# Nanobody design against a Halosimplex DUF2795 protein

The site on the DUF2795 domain-containing protein from Halosimplex posed a mixed chemical problem. Acidic side chains lay beside an N-terminal methionine and a helical tyrosine, while a nearby stretch rich in alanine and glycine offered little but backbone. A binder had to cover the nonpolar surface without leaving polar groups unpaired.

Target sequence: MELELAELGEYLEQFDYPTERDELAAACGGVELRLAEGERNLGDLLAGAHTDRFDSADDAYTAVQNDLPREAVGEPYQSEGEGD

Starting nanobody (VHH): QVQLQESGGGLVQAGGSLRLSCAASGSISTPFDTGWYRQAPGKQRELVAAIFIKGKTLYANSVKGRFTISRDNAANTVYLQMNSLKPEDTAVYYCNVGVLDPSGYQDDYWGQGTQVTVSS

Co-folded model of the target and the binder:
């Protein structure tokens, strides 16, 4: 599955939280994020998080964004992931 | 392990309808993510519609209200009903399926694509 950052929030909401980092990373191994400068695997980004669990979809989303270089996301876009 | 067969593409006049089908065969387990993507010549492949593992749907803004994605889990088949077609909908349409294996890892599968051509 290929998603943009605007779609990532809704995708992460489908999982049950709290969840362990490595479990979510495995479940997202087939997901590529299309960014301004290329694609990044969502599972890899989650596995690189600084915490070993996520307590919510927003927690996981923030962890993904923290692992991205600023230029990779194009326009700065934070916290607007309310399913529109 | 999983094979995807798309069907239902073709040539249609603007304002017309098509229904795409994607039959999955092989070792497919539930739940699975599924989606339809499209790629026009010279453009990047884009998400058209998706059904996530737990059944939530997502549509590209350009197709909301015109396209409907559905999934028949018993037949392992995904559908895209395309109504009110426009020339800008002309593309190759790809089916995508993400399947969790017994270890919890997601494997990703793509169909070969089916051409949809909308004439004005």
């Amino acid at each position: 599955m290929e998603l943009e950052l605007a779609e990532l929030g809704e995708y992460l909401e489908q999982f049950d939280y709290p969840t362990e980092r490595d479990e979510l990373a495995a479940a997202c191994g087939g997901v590529e994020l299309r960014l301004a400068e290329g694609e990044r695997n969502l599972g890899d980004l989650l596995a690189g998080a600084h915490t070993d669990r996520f307590d919510s979809a927003d927690d996981a989303y923030t962890a993904v964004q923290n692992d991205l270089p600023r230029e990779a996301v194009g326009e700065p876009y934070q916290s607007e992931g309310e399913g529109d | 392990q999983v094979q995807l067969q798309e069907s239902g593409g073709g040539l249609v006049q603007a304002g017309g309808s098509l229904r795409l089908s994607c039959a999955a065969s092989g070792s497919i387990s539930t739940p699975f993510d599924t989606g339809w993507y499209r790629q026009a010549p010279g453009k990047q492949r884009e998400l058209v519609a998706a059904i996530f593992i737990k059944g939530k749907t997502l549509y590209a803004n350009s197709v909301k209200g015109r396209f409907t994605i559905s999934r028949d889990n018993a037949a392992n088949t995904v559908y895209l009903q395309m109504n009110s077609l426009k020339p800008e909908d002309t593309a190759v349409y790809y089916c995508n399926v993400g399947v969790l294996d017994p270890s919890g890892y997601q494997d990703d599968y793509w169909g070969q694509g089916t051409q949809v051509t909308v004439s004005s």

Nothing was tested at the bench, and all structures and binding effects were computed predictions. In each round, a script chose mutations and applied them to the incumbent, the best design so far. Numbering is sequential along each chain and follows no antibody scheme. Residues belong to the binder unless labelled as the target's.

## The CDR2 face and its neighbours

Round 1 combined L58M and Q106Y. In CDR2, L58 had rested on target E7. In CDR3, Q106 had hydrogen-bonded to target Y11 and the backbone of target A26 and A27. The pair merited a look, because it improved predicted binding, and it became the incumbent. M58 reached target E10 as well as E7, while Y106 gave up the hydrogen bonds and lay against target G29 and G30. Better packing may have outweighed the polar losses, though neither mutation was tested alone.

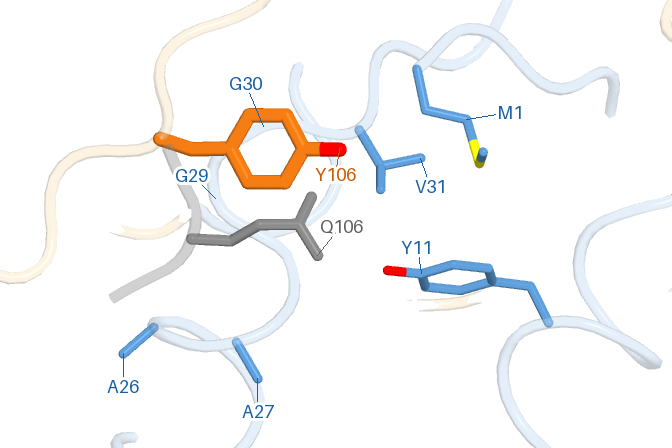
Q106Y near target Y11, A26, A27, G29 and G30, with the old side chain gray, the new one orange and target residues blue. Each close-up shows one of several predicted models, with close polar atoms joined by dashes; the text follows the consensus of the predictions, so the two can differ.

Round 2 tried T34A and K56G. T34 had grazed target M1, and K56 had contacted target E10 and Q14. Predicted affinity declined from the incumbent's. G56 only brushed target Q14, and D33 lost its contacts with target M1 and Y11, which may have contributed in this background.

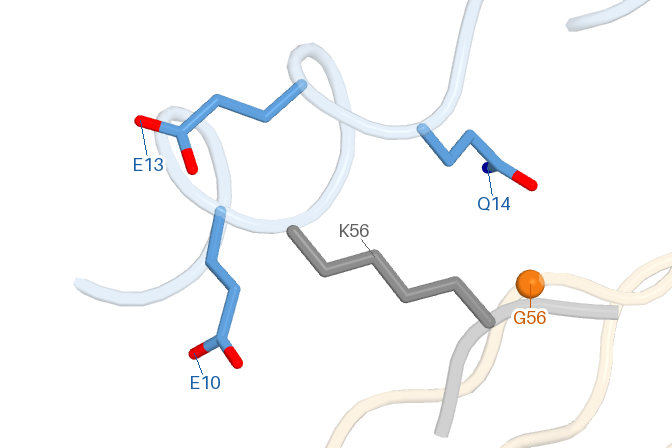
K56G beside target E10, E13 and Q14.

Round 3 introduced G35R, A50T and F52L. G35 and A50 had only skimmed target M1, whereas F52 had packed against target M1, Y11 and Q14. The set likely disfavored complex formation, by a large predicted margin. No reliable pose emerged, so crowding by the arginine and loss of the aromatic ring remained conjectures.

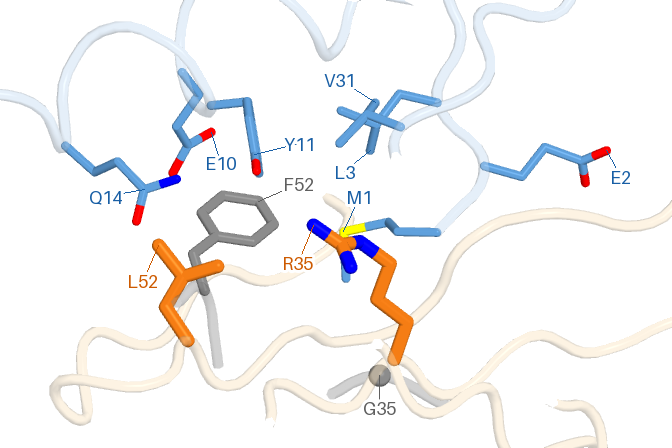
F52L and G35R laid onto the earlier pose, near target M1, E2, Y11 and Q14.

## CDR3 and the alanine and glycine stretch

Round 4 made S103T and Y106R. S103 had no lasting contact, and Y106 had covered target G29 and G30. For this binder, the pair helped predicted binding and was carried forward. T103 stayed out of contact, but R106 packed against target A27, G29 and V31 and hydrogen-bonded to the backbone of target A26 and G29. Y37 and N96 also gained contacts with target M1. Arginine plausibly suited this helix end and loop, since its long chain can lie across small residues and its tip can donate hydrogen bonds to exposed carbonyls. A contribution from T103 could not be excluded.

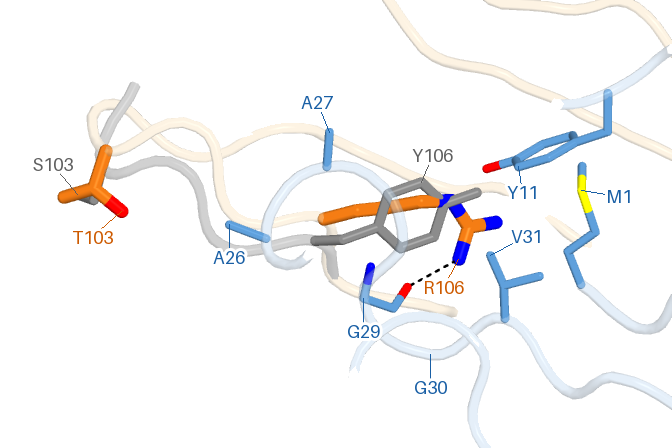
Y106R and S103T near target A26, A27, G29 and V31, with the old binder laid onto the new pose.

Round 5 paired Y105R with R106Q. Y105 had leaned on target A26 and G29, beside the contacts R106 had just made. The prediction was that the pair probably left the binder holding less tightly. R105 had no steady partner, and Q106 shifted to target G29 and G30, suggesting that CDR3 covered too little of the stretch.

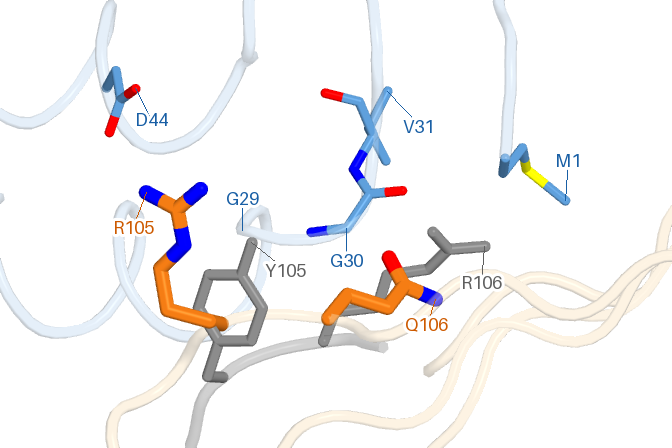
R106Q and Y105R near target G29, G30 and V31, with the old binder laid onto the new pose.

Round 6 tried G104F and Y105W. G104 had lightly touched target A26 and A27, next to Y105 on target A26 and G29. The pair was of interest because it impaired predicted binding. F104 settled on target A26, but W105 disengaged and K54 lost its salt bridge to target D16. Two bulky neighbours may have shifted the binder's seating.

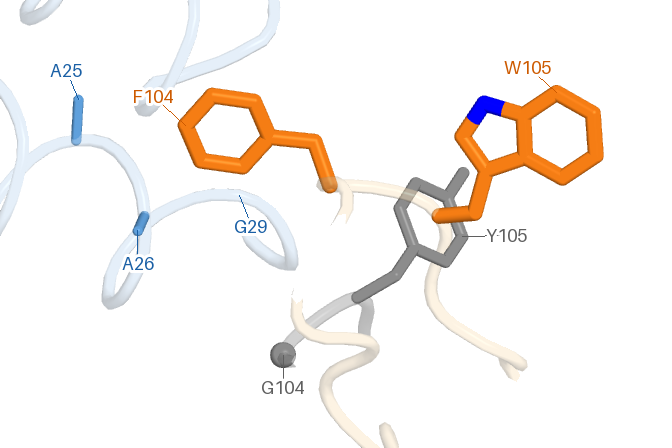
Y105W and G104F beside target A25, A26 and G29.

## The rim and the contacts around target M1 and Y11

Round 7 combined P31I, K56G and P102S. Neither proline had a steady contact, and K56 by then formed a salt bridge with target E13. Predicted affinity improved over the incumbent's, and all three mutations were kept. None of the new residues touched the target consistently, so the contacts did not explain the gain. Altered loop flexibility was one possibility.

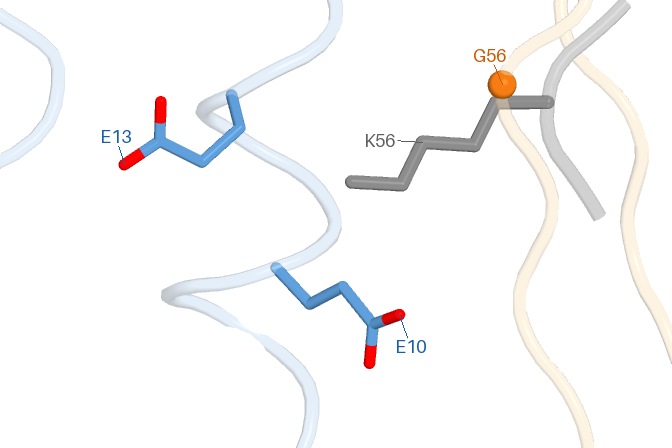
K56G beside target E10 and E13.

Round 8 introduced D33N, N96D and R106G. D33 had contacted target M1 and Y11, N96 had held target M1, and R106 had spanned target A26 to G29 and V31. The set likely disfavored complex formation, and the computed loss was large. All three new residues made hydrogen bonds, but none retained its predecessor's packing, suggesting that polar contacts alone were insufficient.

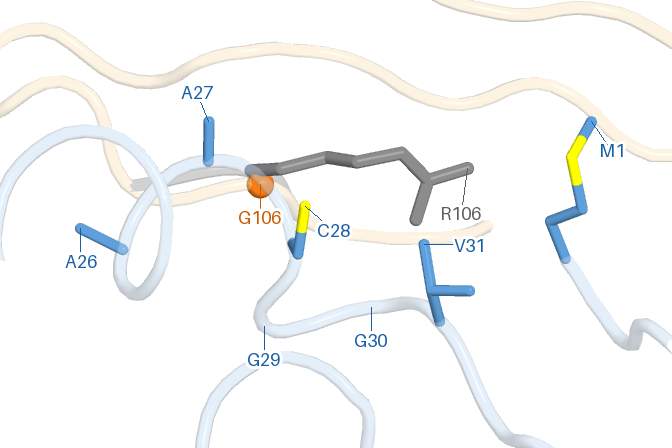
R106G against target M1 and A26 through V31.

Round 9 made D33Y and M58Y. D33 had touched target M1 and hydrogen-bonded to target Y11, while M58 had lain across target E7, E10 and Y11. For this binder, the pair greatly hindered predicted binding. The variant could not be placed with confidence; two added rings may have crowded the target helix.

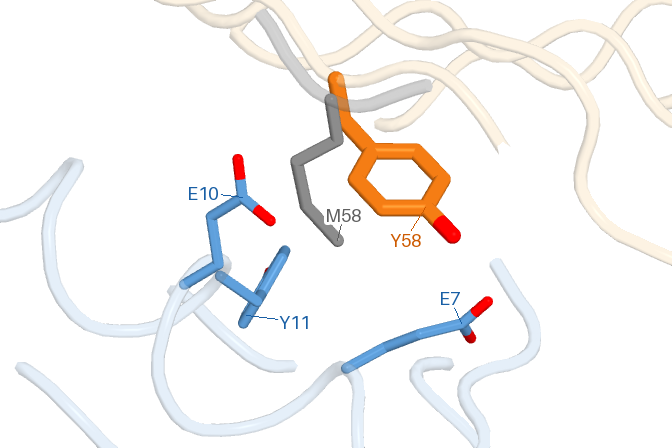
M58Y laid onto the earlier pose, beside target E7, E10 and Y11.

## CDR1 and the edge at target A26

Round 10 tried I28S, T34A and Y105R. Of the old residues, only Y105 had a steady contact, with target A26. The set probably left the binder holding just as tightly, according to the prediction, and the incumbent stayed. R105 still rested on target A26, and S28 and A34 remained out of contact, consistent with little change.

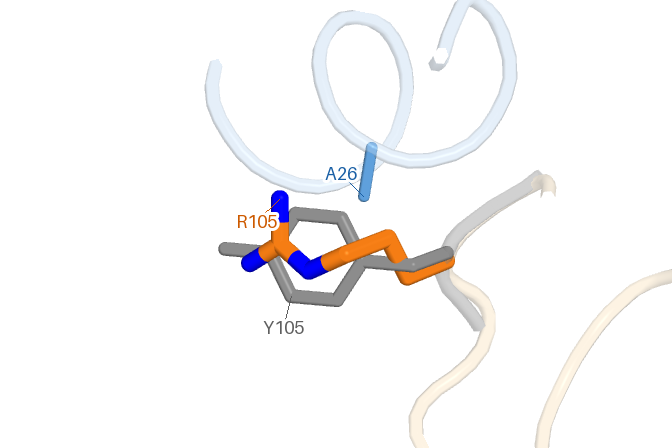
Y105R beside target A26.

Round 11 applied just I28S and Y105R, again replacing a noncontacting isoleucine and the tyrosine on target A26. The pair deserved attention because it impaired predicted binding. R105 now only grazed target A26. Comparison with round 10 suggested that T34A had offset the cost there, presumably indirectly.

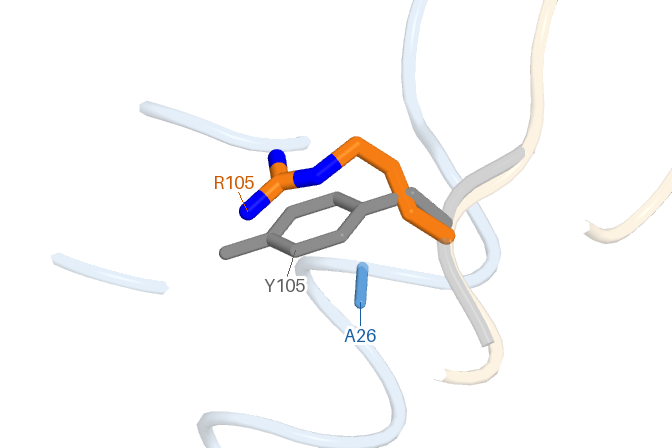
Y105R with target A26.

## The aromatic patch and the CDR3 flank

Round 12 paired F52Y with L100M. F52 had sat against target Y11 and Q14, and L100 had skimmed target A27. Predicted affinity fell far below the incumbent's. There was no dependable pose to interpret. An added hydroxyl might have been hard to accommodate at position 52, but L100M could also have been responsible.

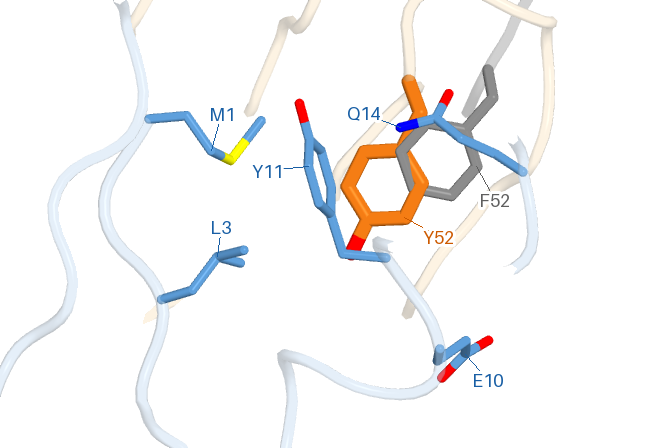
F52Y among target M1, L3, E10, Y11 and Q14.

Round 13 made D33S and F52L. Both old residues had contacted target Y11, with D33 also on target M1 and F52 on target Q14. In the model, the pair likely disfavored complex formation, and strongly so. The pose was uncertain, but shrinking both side chains may have removed support around the target's tyrosine.

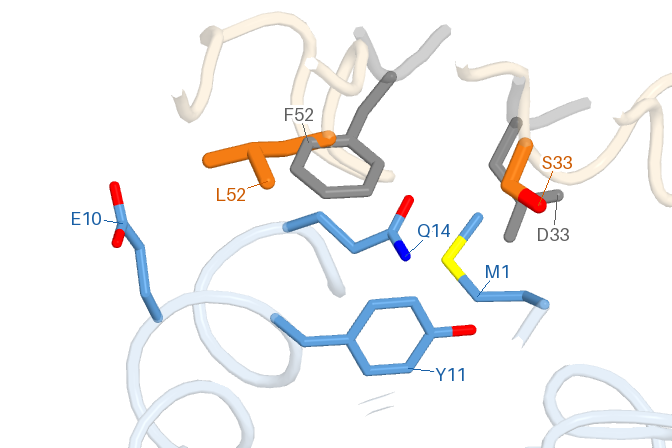
F52L and D33S laid onto the earlier pose, near target M1, Y11 and Q14.

Round 14 introduced F32L and T34D. F32 had packed against target F15, while T34 had no stable partner. For this binder, the pair severely hindered modelled binding. L32 left target F15 and only brushed target A27, and D34 made no steady contact. Losing the aromatic pairing, or adding negative charge near an acidic target, could have accounted for the drop.

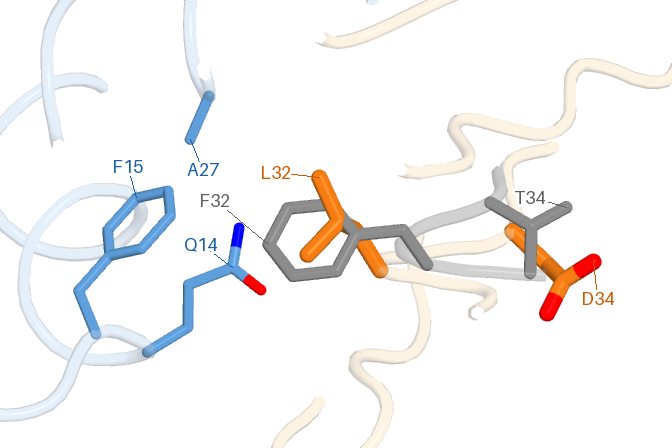
F32L and T34D near target Q14, F15 and A27.

Round 15 applied Y105R and R106Q to the newer incumbent, in which Y105 touched target A26 and R106 spanned target A26 to G29 and V31. The pair probably left the binder holding far less tightly, the model indicated. R105 made only glancing contacts. Q106 hydrogen-bonded to the backbone of target A27 and G30 but lacked arginine's packing, again suggesting that coverage mattered.

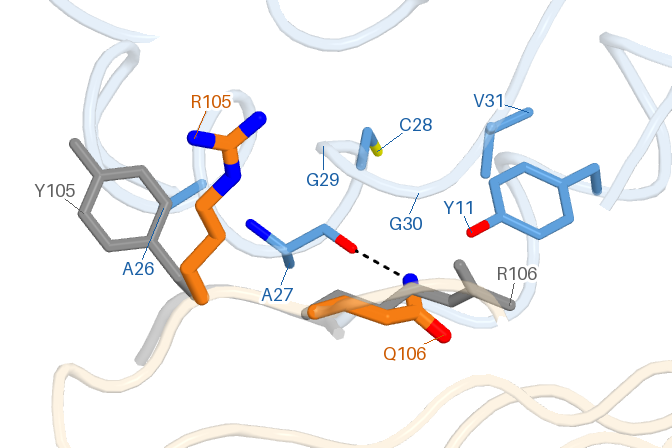
R106Q and Y105R against target Y11 and A26 through V31.

Round 16 combined F32L, F52D and K54H. The phenylalanines had covered target F15, Y11 and Q14, and K54 had formed a salt bridge with target D16. The set was notable because it sharply impaired predicted binding. No trustworthy pose resulted, but trading two rings and a positive charge for a more acidic face plausibly suited this surface poorly.

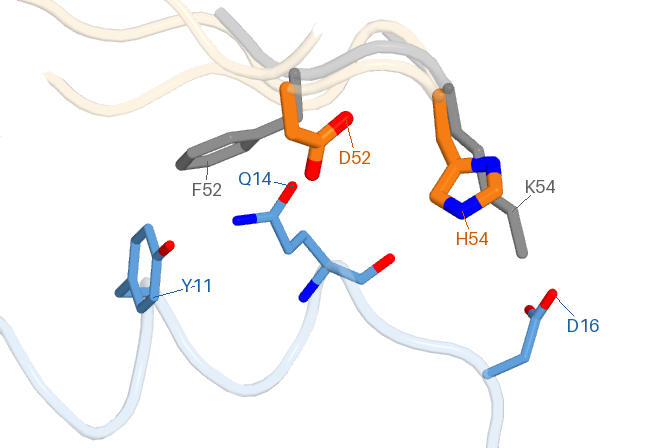
K54H and F52D laid onto the earlier pose, beside target Y11, Q14 and D16.

Round 17 tried F52L and V99F. F52 had rested on target Y11 and Q14, and V99 had no regular contact. Computed affinity declined steeply from the incumbent's. L52 kept both partners and F99 found none, so the local contacts did not explain the result. Elsewhere, N96 and W110 lost packing against target M1, hinting at a wider shift.

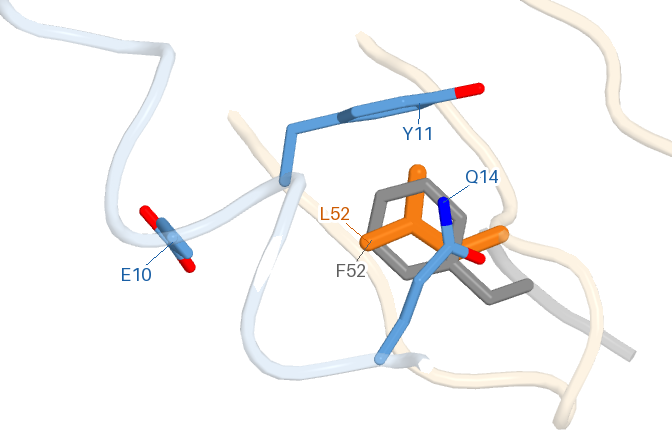
F52L beside target E10, Y11 and Q14.

Round 18 made F52L, Y105L and R106W. The old residues had respectively contacted target Y11 and Q14, target A26, and most of the target stretch from A26 to V31. The set likely disfavored formation of the modelled complex. L52 added target M1, L105 disengaged, and W106 hydrogen-bonded to the backbone of target A26 while covering target G29 and G30. F32 and K54 lost their hold on target F15 and D16, which may have outweighed the new contacts.

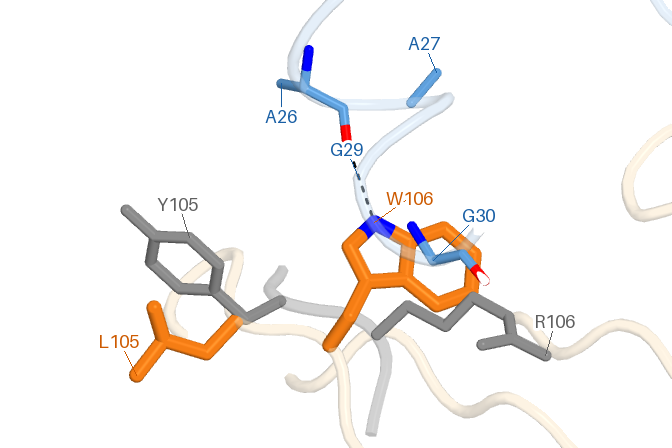
R106W and Y105L near target A26, A27, G29 and G30, with the old binder laid onto the new pose.

Round 19 paired F32H with R106L. F32 had met target F15, and R106 had lain along target A26 to G29 and V31. For this binder, the pair greatly hindered predicted binding. H32 only grazed target A27, and L106 packed against target G30 alone, so both patches were probably weakened at once.

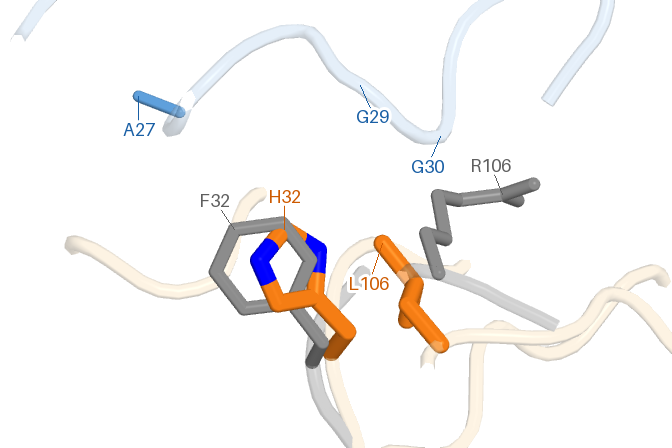
R106L and F32H near target A27, G29 and G30, with the old binder laid onto the new pose.

## The whole interface

The best design was the incumbent from round 7, carrying P31I, K56G, L58M, P102S, S103T and Q106R relative to the start. Its predicted binding was far better than the starting design's, and its interface was modelled with confidence.

Final sequence: QVQLQESGGGLVQAGGSLRLSCAASGSISTIFDTGWYRQAPGKQRELVAAIFIKGGTMYANSVKGRFTISRDNAANTVYLQMNSLKPEDTAVYYCNVGVLDSTGYRDDYWGQGTQVTVSS

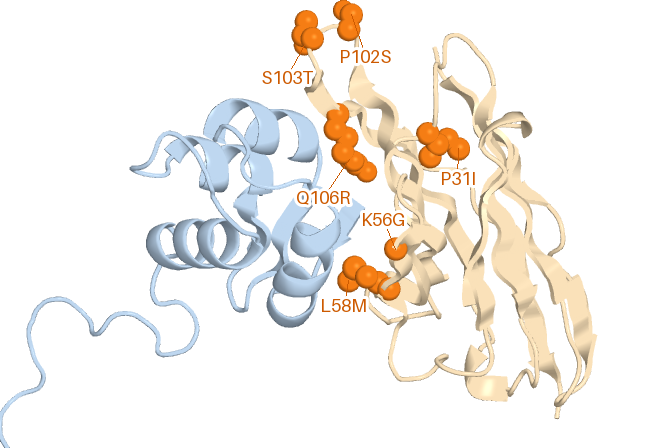
The final complex, with the target pale blue, the binder pale orange and side chains that differ from the start as orange spheres.

Because mutations came in groups, preferences at single positions remained inferences. Along the target's alanine and glycine stretch, the predictions favored arginine at 106, which combined broad packing with hydrogen bonds to the backbone. Y105 supported it on target A26, although arginine was tolerated at 105 in one combination. Around the target helix and adjoining loop, they favored phenylalanine at 32 against target F15 and at 52 against target Y11 and Q14. Flexible M58 lay along that helix, small polar D33 hydrogen-bonded to target Y11, and positive K54 paired with target D16. Target M1 and E2 were held by N96 together with Y37, R45, D108 and W110, the last four never having been varied.

The predictions went against every combination that replaced F32, D33, F52 or R106, even conservatively, and against those that added bulk at 35, 58 or 104 with arginine or an aromatic ring. They favored keeping that core intact and exploring peripheral positions such as 31, 102 and 103.